Student: How does a helical binder cover strands whose greasy side chains lie among polar and charged ones? The target is an AMIN domain-containing protein from Bdellovibrionales, and the binder is a 67-residue miniprotein.

Target: MFKQAIKLLLALTVAQSVWSLDRMRIVSETSCKPIKVNLALGMTTQLVFDQTPKLTLYADKIHFKISTNKVSKRSLAIIPDIKMREIESLRSTTKGHFAQGLDKSFHTNLFVFFEGNAQLMFDLRFVEKEKADYIVKITQVFNEDCVL

Starting binder: SEIAALLRNPQDPEDYRFYRELARRLALYFRAQNPGLTDEEVERKIDRFMELNVDEIVRYRDSRRAQ

Co-folded model of the target and the binder:
């Protein structure tokens, strides 16, 4: 029984990995912890919600552009906007650790608010292009206060 | 910052509740990233975040008042 349950859990884990091969990651938020969003240069990442965002707040407005879609009102597009001069400078100083250097140099928080004071918090981080998210689907929006 | 202080103490009670909740969530976020922050350091980070987003916050407030 126990060994069969472990094999079932491993198979479920593998199945979930296969679904993420389309670079769509499904997140069910159950806490106040920030949801990591994996970004890469030259890629747009979409956040897809069960409700329409009412307010979007984030710290780094220079290197990240976040846009709404009038047709798909329940999504946000996250577009890295790092200038070529900054990219070239980083490549010359990181010597083969470019993705780590990018992540250290450019990151931001992101708050998304919905009806009824429901909110989500995200941490936008750079990763290797092969690991970046195309779509992050949020299947739950918390209405719960984050208690100390 | 004077701008952040004005946004924290709005006239509308629902706006006040929203800003208080935003500040509380920001404090949790900043302390999770760096547990060693003092209350004053957290306060400054909250103020800066609100200043960077003041246009969006004011537009949201104004859209609610127009209803």
């Amino acid at each position: 029984m126990f060994k069969q349950a472990i094999k079932l859990l491993l198979a479920l884990t593998v199945a979930q990995s296969v679904w993420s091969l389309d670079r769509m990651r499904i997140v069910s938020e159950t806490s106040c912890k920030p949801i990591k969003v994996n970004l890469a240069l030259g890629m747009t990442t979409q956040l897809v919600f069960d409700q329409t965002p009412k307010l979007t707040l984030y710290a780094d407005k220079i290197h990240f552009k976040i846009s709404t879609n009038k047709v798909s009102k329940r999504s946000l597009a996250i577009i890295p906007d790092i200038k070529m001069r900054e990219i070239e400078s980083l490549r010359s100083t990181t010597k083969g650790h470019f993705a780590q250097g990018l992540d250290k140099s450019f990151h931001t928080n992101l708050f998304v608010f919905f009806e009824g004071n429901a909110q989500l918090m995200f941490d936008l981080r750079f990763v290797e292009k092969e690991k970046a998210d195309y779509i992050v689907k949020i299947t739950q929006v918390f209405n719960e206060d984050c208690v100390l | 910052s004077e701008i952040a202080a004005l946004l924290r103490n709005p006239q509308d009670p629902e706006d006040y509740r929203f800003y208080r909740e935003l500040a509380r969530r920001l404090a949790l976020y900043f302390r999770a990233q760096n547990p060693g922050l003092t209350d004053e350091e957290v306060e400054r980070k909250i103020d800066r975040f609100m200043e960077l987003n003041v246009d969006e916050i004011v537009r949201y407030r104004d859209s609610r008042r127009a209803q």

Tutor: It has to bury the greasy groups while leaving the polar ones a partner or access to water. Every structure and outcome here is computed, with no laboratory measurement behind it. Each variant edits the binder and is compared with the baseline, the best design so far.

Student: Take E to A at position 56 and I to M at 57, in helix 3. E56 forms a salt bridge with target K61, and I57 touches target L57. Is this likely to make the binder stickier?

Tutor: No, likely unchanged, so the baseline stays. The bridge goes, while M57 still meets target L57. That charge pair may be dispensable.

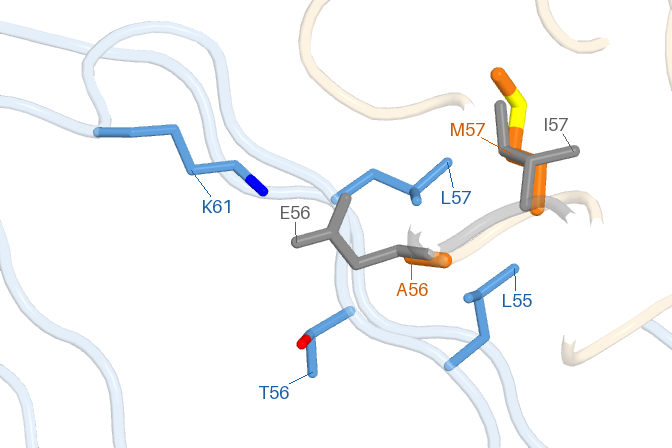
E to A at 56 and I to M at 57, with old side chains gray, new ones orange, and target residues, including L57 and K61, blue. These views use one predicted model apiece and draw its polar contacts as dashes; the text counts only contacts that most of the models share.

Student: Does R to Y at position 24 with N to F at 53 improve predicted binding? R24 grazes target C146; N53 touches target L57 and hydrogen-bonds to K61 and the Y58 backbone.

Tutor: No, predicted binding is far worse, with no reliable placement. Phenylalanine cannot make asparagine's hydrogen bonds, a plausible cause, though the edits are not separated.

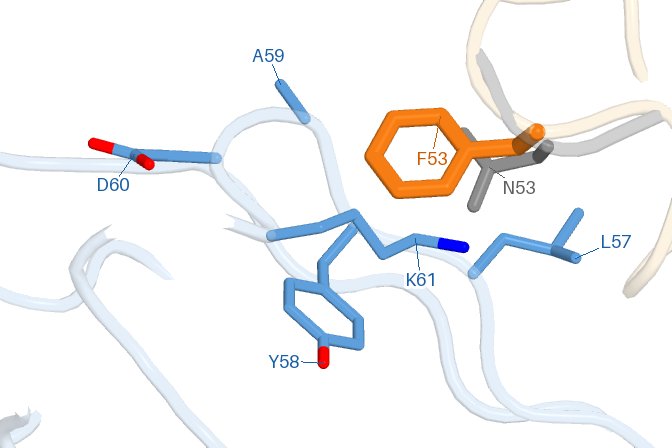
N to F at 53, overlaid on the earlier pose near target L57, Y58 and K61.

Student: N to H at position 53 and E to P at 56 replace both partners of target K61. True or false: predicted binding weakens.

Tutor: True, greatly, and no trustworthy complex emerges. Proline may disrupt helix 3, and histidine may fit asparagine's site poorly.

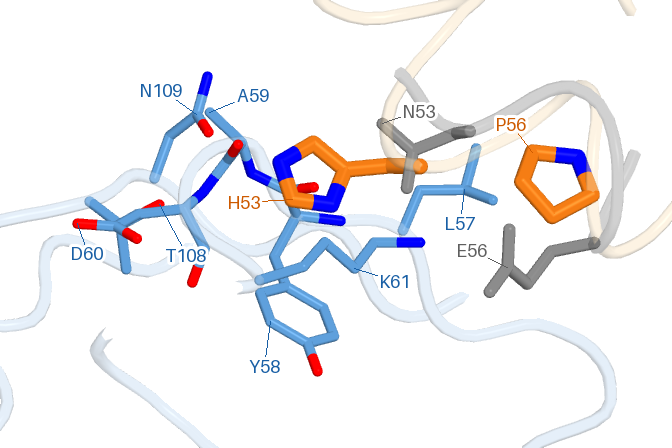
N to H at 53 and E to P at 56, overlaid on the earlier pose near target Y58 and K61.

Student: Is R to S at position 25 with L to A at 52 better or worse? R25 touches target Q119 and bonds to the E144 backbone; L52 touches target A59.

Tutor: Better, most likely, and both edits are kept. S25 hydrogen-bonds to target Q119, and the A52 backbone to target K61. Smaller side chains may let the helices settle closer.

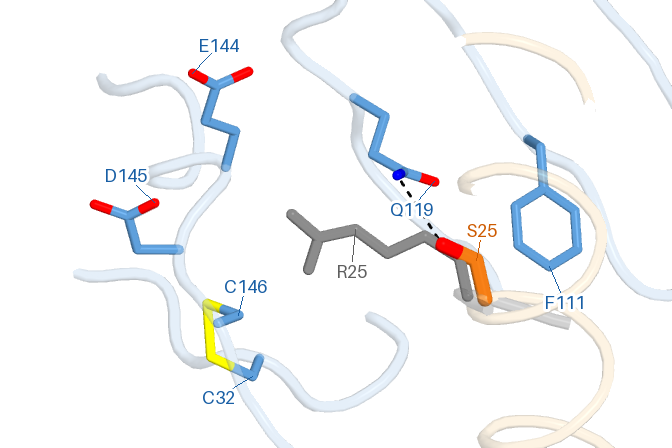
R to S at 25, near target Q119 and E144.

Student: Is S to R at position 25 with Y to I at 29 likely stickier? S25 bonds to target Q119; Y29 touches target P34, N109 and F111 and bonds to D123.

Tutor: No, likely far less sticky. R25 reaches target F113, N117 and Q119, while I29 touches target F111 and M121. Losing tyrosine's reach and hydroxyl may hurt, but arginine could contribute.

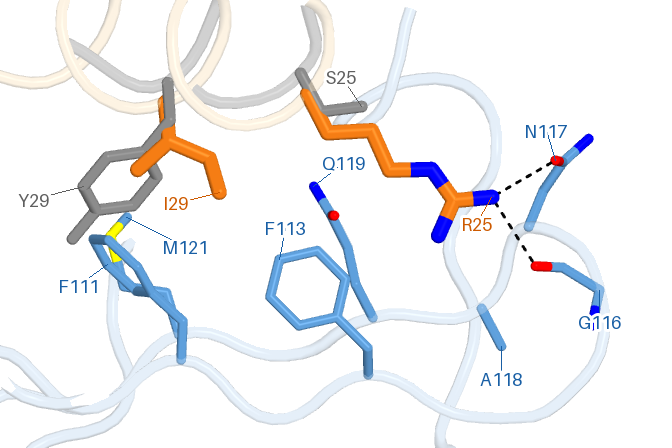
Y to I at 29 and S to R at 25 near target F111 and Q119, with the old binder overlaid on the new pose.

Student: Does L to W at position 26 with N to I at 53 raise predicted affinity? L26 rests on target F111, and N53 bonds to target Y58 and K61.

Tutor: No, predicted affinity falls sharply, and the placement is uncertain. Tryptophan may crowd the interface, and isoleucine's side chain cannot hydrogen-bond.

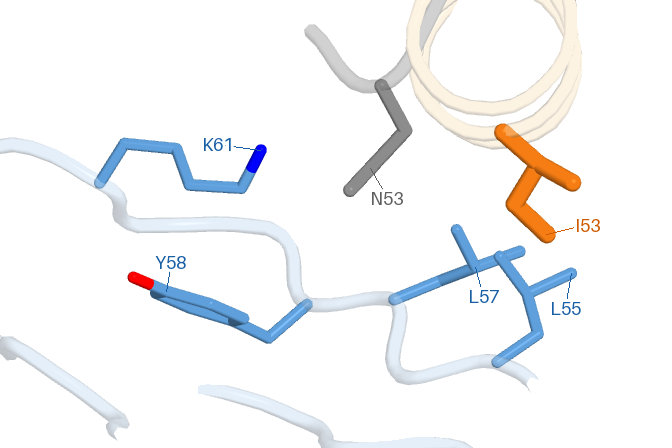
N to I at 53, overlaid on the earlier pose near target Y58 and K61.

Student: Consider E to N at position 14, which brushes target N117, and Y to N at 29, removing the ring against target P34 and F111. True or false: predicted binding loosens.

Tutor: True, it loosens. N14 has no lasting contact, while N29 bonds to target N109 and touches F111. A small amide probably covers too little surface.

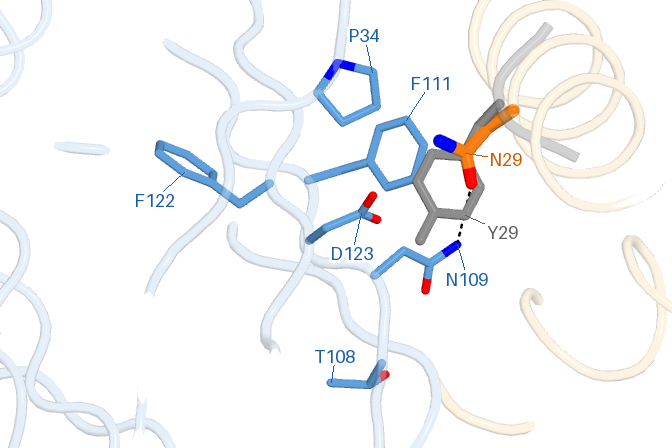
Y to N at 29, near target P34, N109 and F111.

Student: Is F to L at position 49 with M to L at 50 better or worse? F49 lies against target L57, Y58, A59, N109 and F111; M50 has no persistent target contact.

Tutor: Better, most likely, so both carry forward. L49 keeps those partners except N109, and the binder shifts. Its F18 and L22 lose contacts, while its Y29 gains target C32 and Q119, bonding to the Q119 backbone. The smaller leucine may permit this reseating, though position 50 could act indirectly.

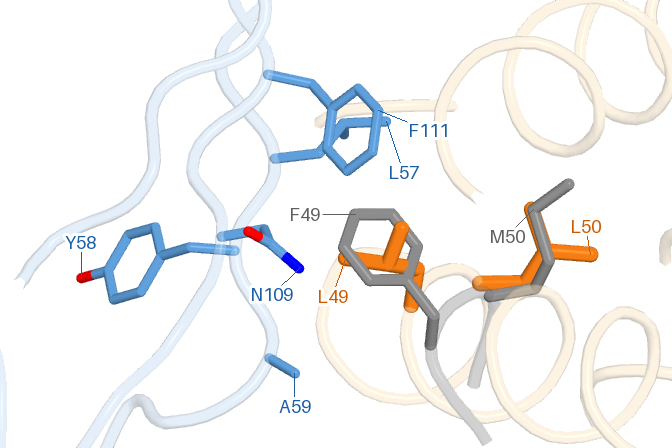
F to L at 49 and M to L at 50, with target L57, Y58 and F111.

Student: Is Q to R at position 33 with E to D at 56 likely stickier? Q33 touches target P34 and M121 and bonds to N109; E56 pairs with target K61.

Tutor: No, likely much less sticky. R33 forms a salt bridge with target D123 but sits near the positive R125. D56 loses the bridge to target K61, and Y29 leaves target Q119. Repulsion and lost contacts may outweigh the new charge pair.

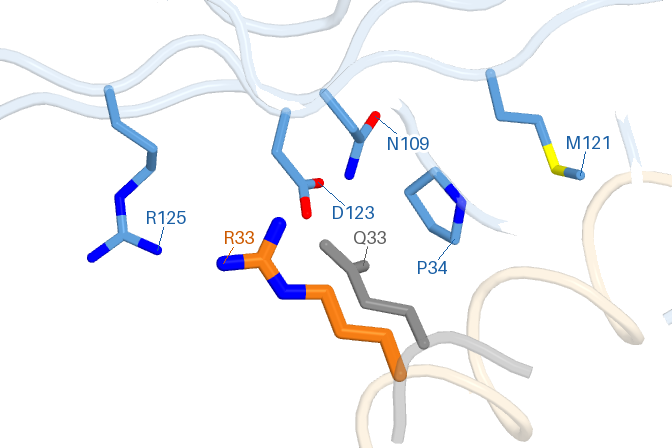
Q to R at 33, near target D123 and R125.

Student: Does Y to E at position 29 with Y to R at 60 help predicted binding? Y29 touches target C32, F111, Q119, M121 and C146; Y60 touches target K54 and L55.

Tutor: No, it is predicted to bind far worse, without a dependable arrangement. Burying a charge at 29 is probably costly, and losing the ring at 60 may add to that.

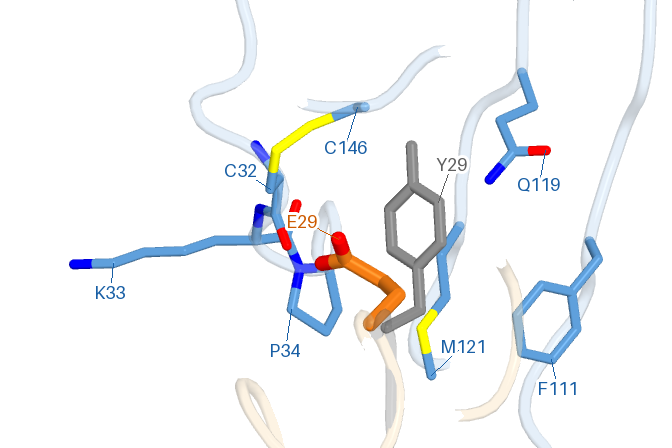
Y to E at 29, overlaid on the earlier pose near target F111 and M121.

Student: Take S to R at position 25 and L to I at 28. S25 bonds to target Q119, and L28 has no regular partner. True or false: predicted binding weakens.

Tutor: False; it is predicted to be roughly equal, and the baseline stays. R25 bonds to target N117 and Q119, and I28 touches target C146. These added contacts bring no evident gain.

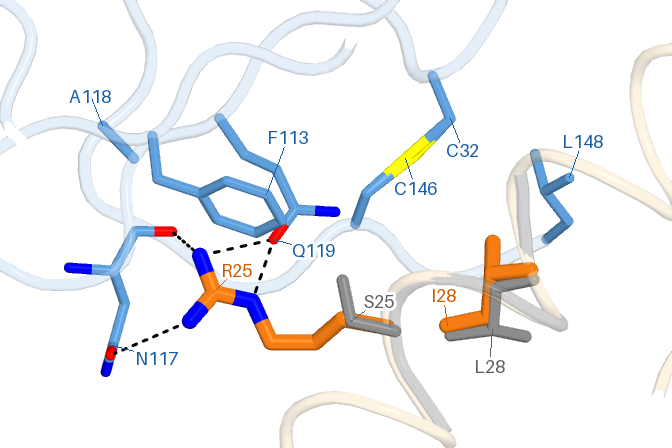
S to R at 25 and L to I at 28, near target N117, Q119 and C146.

Student: Is L to I at both positions 26 and 28 better or worse? L26 touches target F111 and F113, while L28 still lacks a partner.

Tutor: Better, most likely, and both join the baseline. I26 keeps target F111, I28 meets target C32, and S25 loses a hydrogen bond to target Q119. The branched side chains may fit more snugly, but the contacts do not settle why.

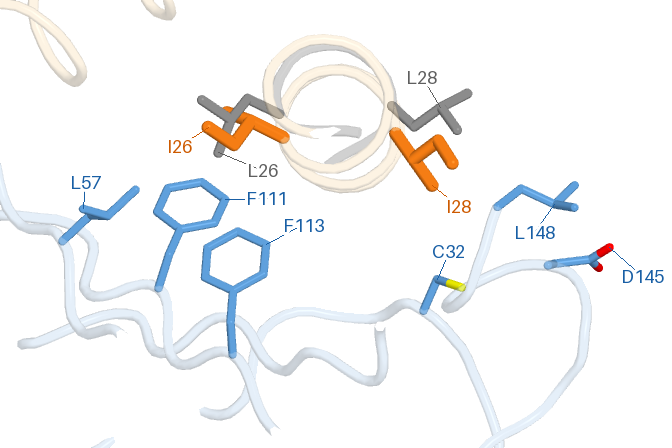
L to I at 26 and 28, near target C32, F111 and F113.

Student: Is Y to I at position 29 with Q to N at 33 likely stickier? Y29 now also reaches target K33 and L120, and Q33 still bonds to target N109.

Tutor: No, likely less sticky. I29 keeps only target Q119 and M121, while N33 bonds to the target's C32 backbone instead. Both replacements probably lack the reach needed.

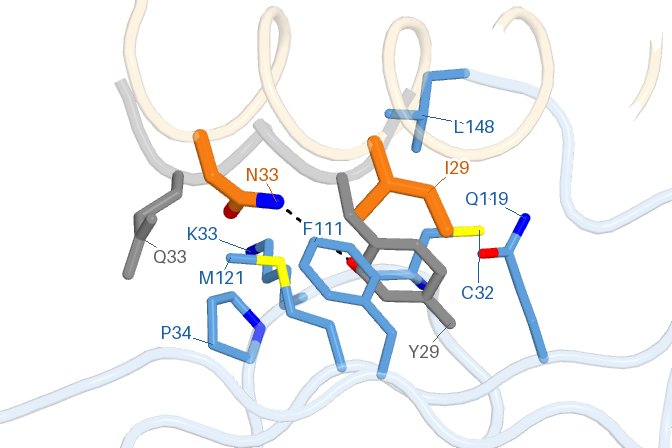
Y to I at 29 and Q to N at 33, near target C32, Q119 and M121.

Student: Does Q to I at position 33 with L to F at 49 improve predicted binding? Q33 meets target P34, N109 and M121; L49 meets target L57, Y58, A59 and F111.

Tutor: No, predicted binding is worse. I33 lies against the target's charged D123, F49 regains target N109, and the binder shifts, taking Y29 off target Q119. Either the polarity mismatch or the larger ring could be responsible.

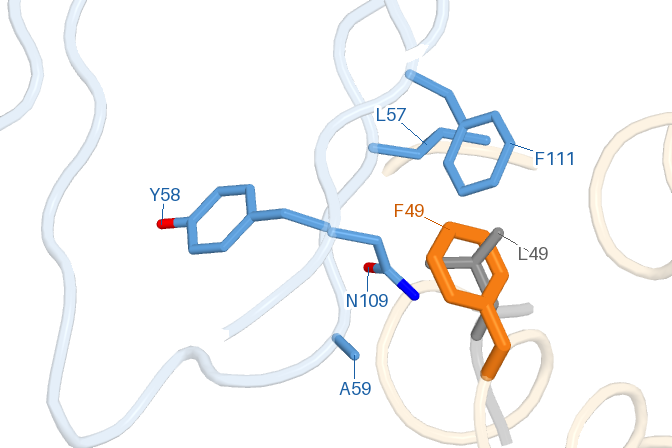
L to F at 49, near target L57, N109 and F111.

Student: Consider Y to Q at position 29 and F to I at 30, where both rings touch target F111 and M121. True or false: predicted binding drops.

Tutor: True, it drops. Q29 retains only those partners, and I30 scarcely reaches them. Reduced aromatic coverage is the likely cost.

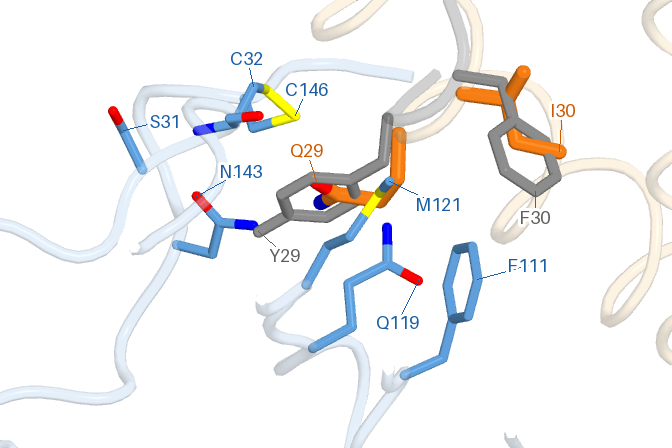
Y to Q at 29 and F to I at 30, near target F111 and M121.

Student: Is I to L at position 26 with L to K at 49 better or worse? Both old residues touch target F111.

Tutor: Far worse, most likely, with no credible docking. Leucine at 26 serves in earlier baselines, so suspicion falls mainly on lysine's charge entering a greasy patch.

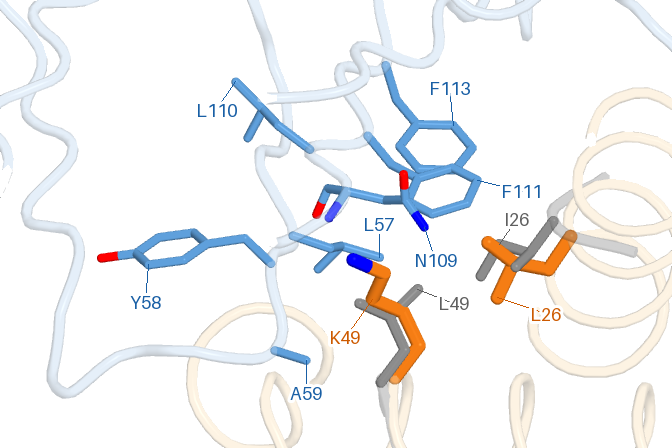
L to K at 49 and I to L at 26, overlaid on the earlier pose near target L57 and F111.

Student: Is S to R at position 25 with L to F at 49 likely stickier? The S25 backbone bonds to target Q119, and L49 sits against target L57 and F111.

Tutor: No, likely less sticky. R25 bonds to target N117 and Q119, and F49 keeps leucine's partners, but Y29 loses its bond to target Q119, and Q33 its bond to target N109. Both returns to phenylalanine cost that tyrosine bond, suggesting that bulk at 49 disturbs helix 2.

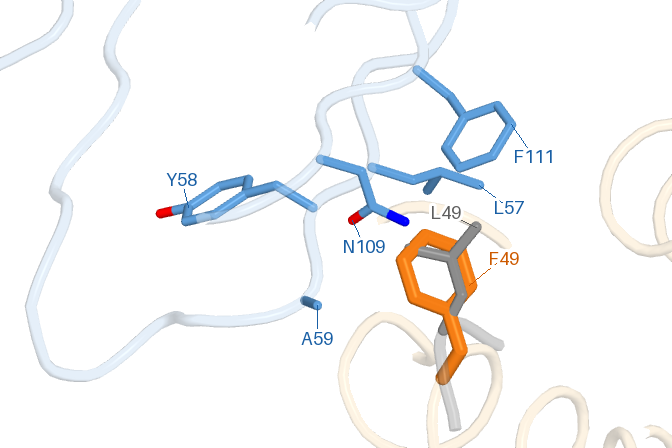
L to F at 49, near target Y58, A59 and F111.

Student: Does L to P at position 49 with R to H at 64 strengthen predicted binding? L49 covers that same patch, and R64 skims target N117.

Tutor: No, predicted binding is far weaker. P49 touches only target F111, and H64 has no stable contact. Proline probably distorts helix 3 and leaves the patch underfilled.

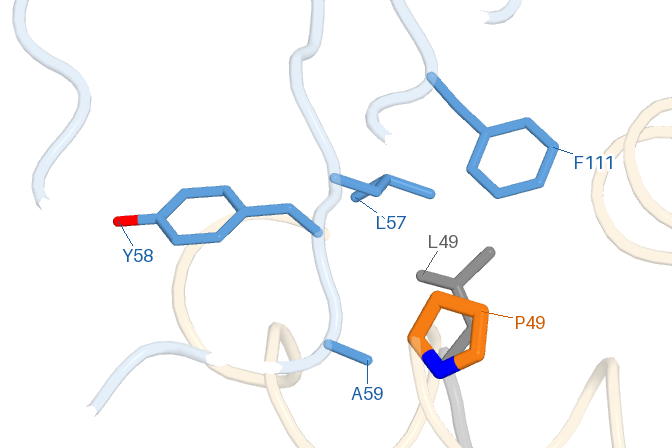
L to P at 49, near target L57 and F111.

Student: Take L to V at position 22, which touches target F113, and I to W at 26, which touches target F111. True or false: predicted binding loosens.

Tutor: True, by a wide margin. Both contacts persist and W26 adds target L57, but Y29 loses target Q119 and L120. Tryptophan may wedge helix 2 out of place, though valine could share the blame.

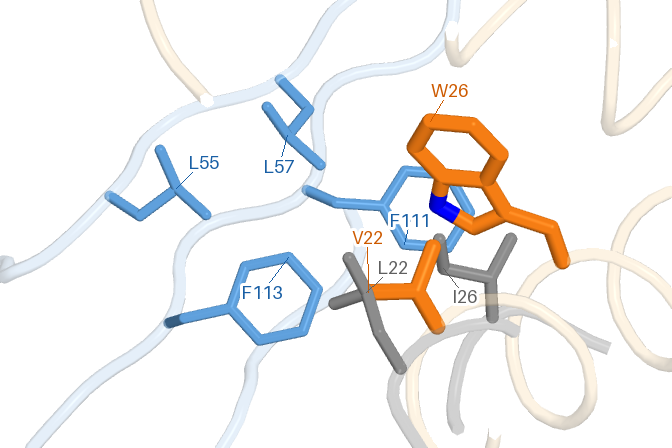
I to W at 26 and L to V at 22, near target L57, F111 and F113.

Student: Which design comes out best overall?

Tutor: The one carrying R to S at position 25, L to I at 26 and 28, F to L at 49, M to L at 50 and L to A at 52. It is predicted to bind far better than the start, with a confidently modelled interface.

Final binder: SEIAALLRNPQDPEDYRFYRELARSIAIYFRAQNPGLTDEEVERKIDRLLEANVDEIVRYRDSRRAQ

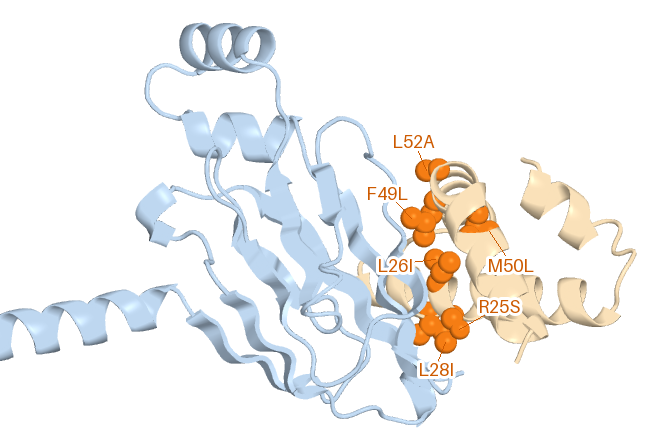
The final complex, with the target pale blue, the binder pale orange and the changed side chains as orange spheres.

Student: What does this target want from a binder?

Tutor: The predictions favor a close-fitting hydrophobic layer over target L57, F111, F113 and M121, edged with hydrogen bonds. On binder helix 2, that means tyrosine at 29 for broad coverage and a bond to the target's Q119 backbone, supported by L22, I26, I28 and F30. Glutamine at 33 reaches target N109, and serine suffices at 25.

On helix 3, they favor leucine at 49, a small residue at 52, and asparagine at 53 to bond with target Y58 and K61. Binder I57 and Y60 extend the packing, while the E56 salt bridge seems less essential.

Because the edits come in pairs, individual preferences remain inferences. Still, the predictions argue against large rings at 26 or 49, charge at 29, 33 or 49, smaller residues at 29, and proline within helix 3.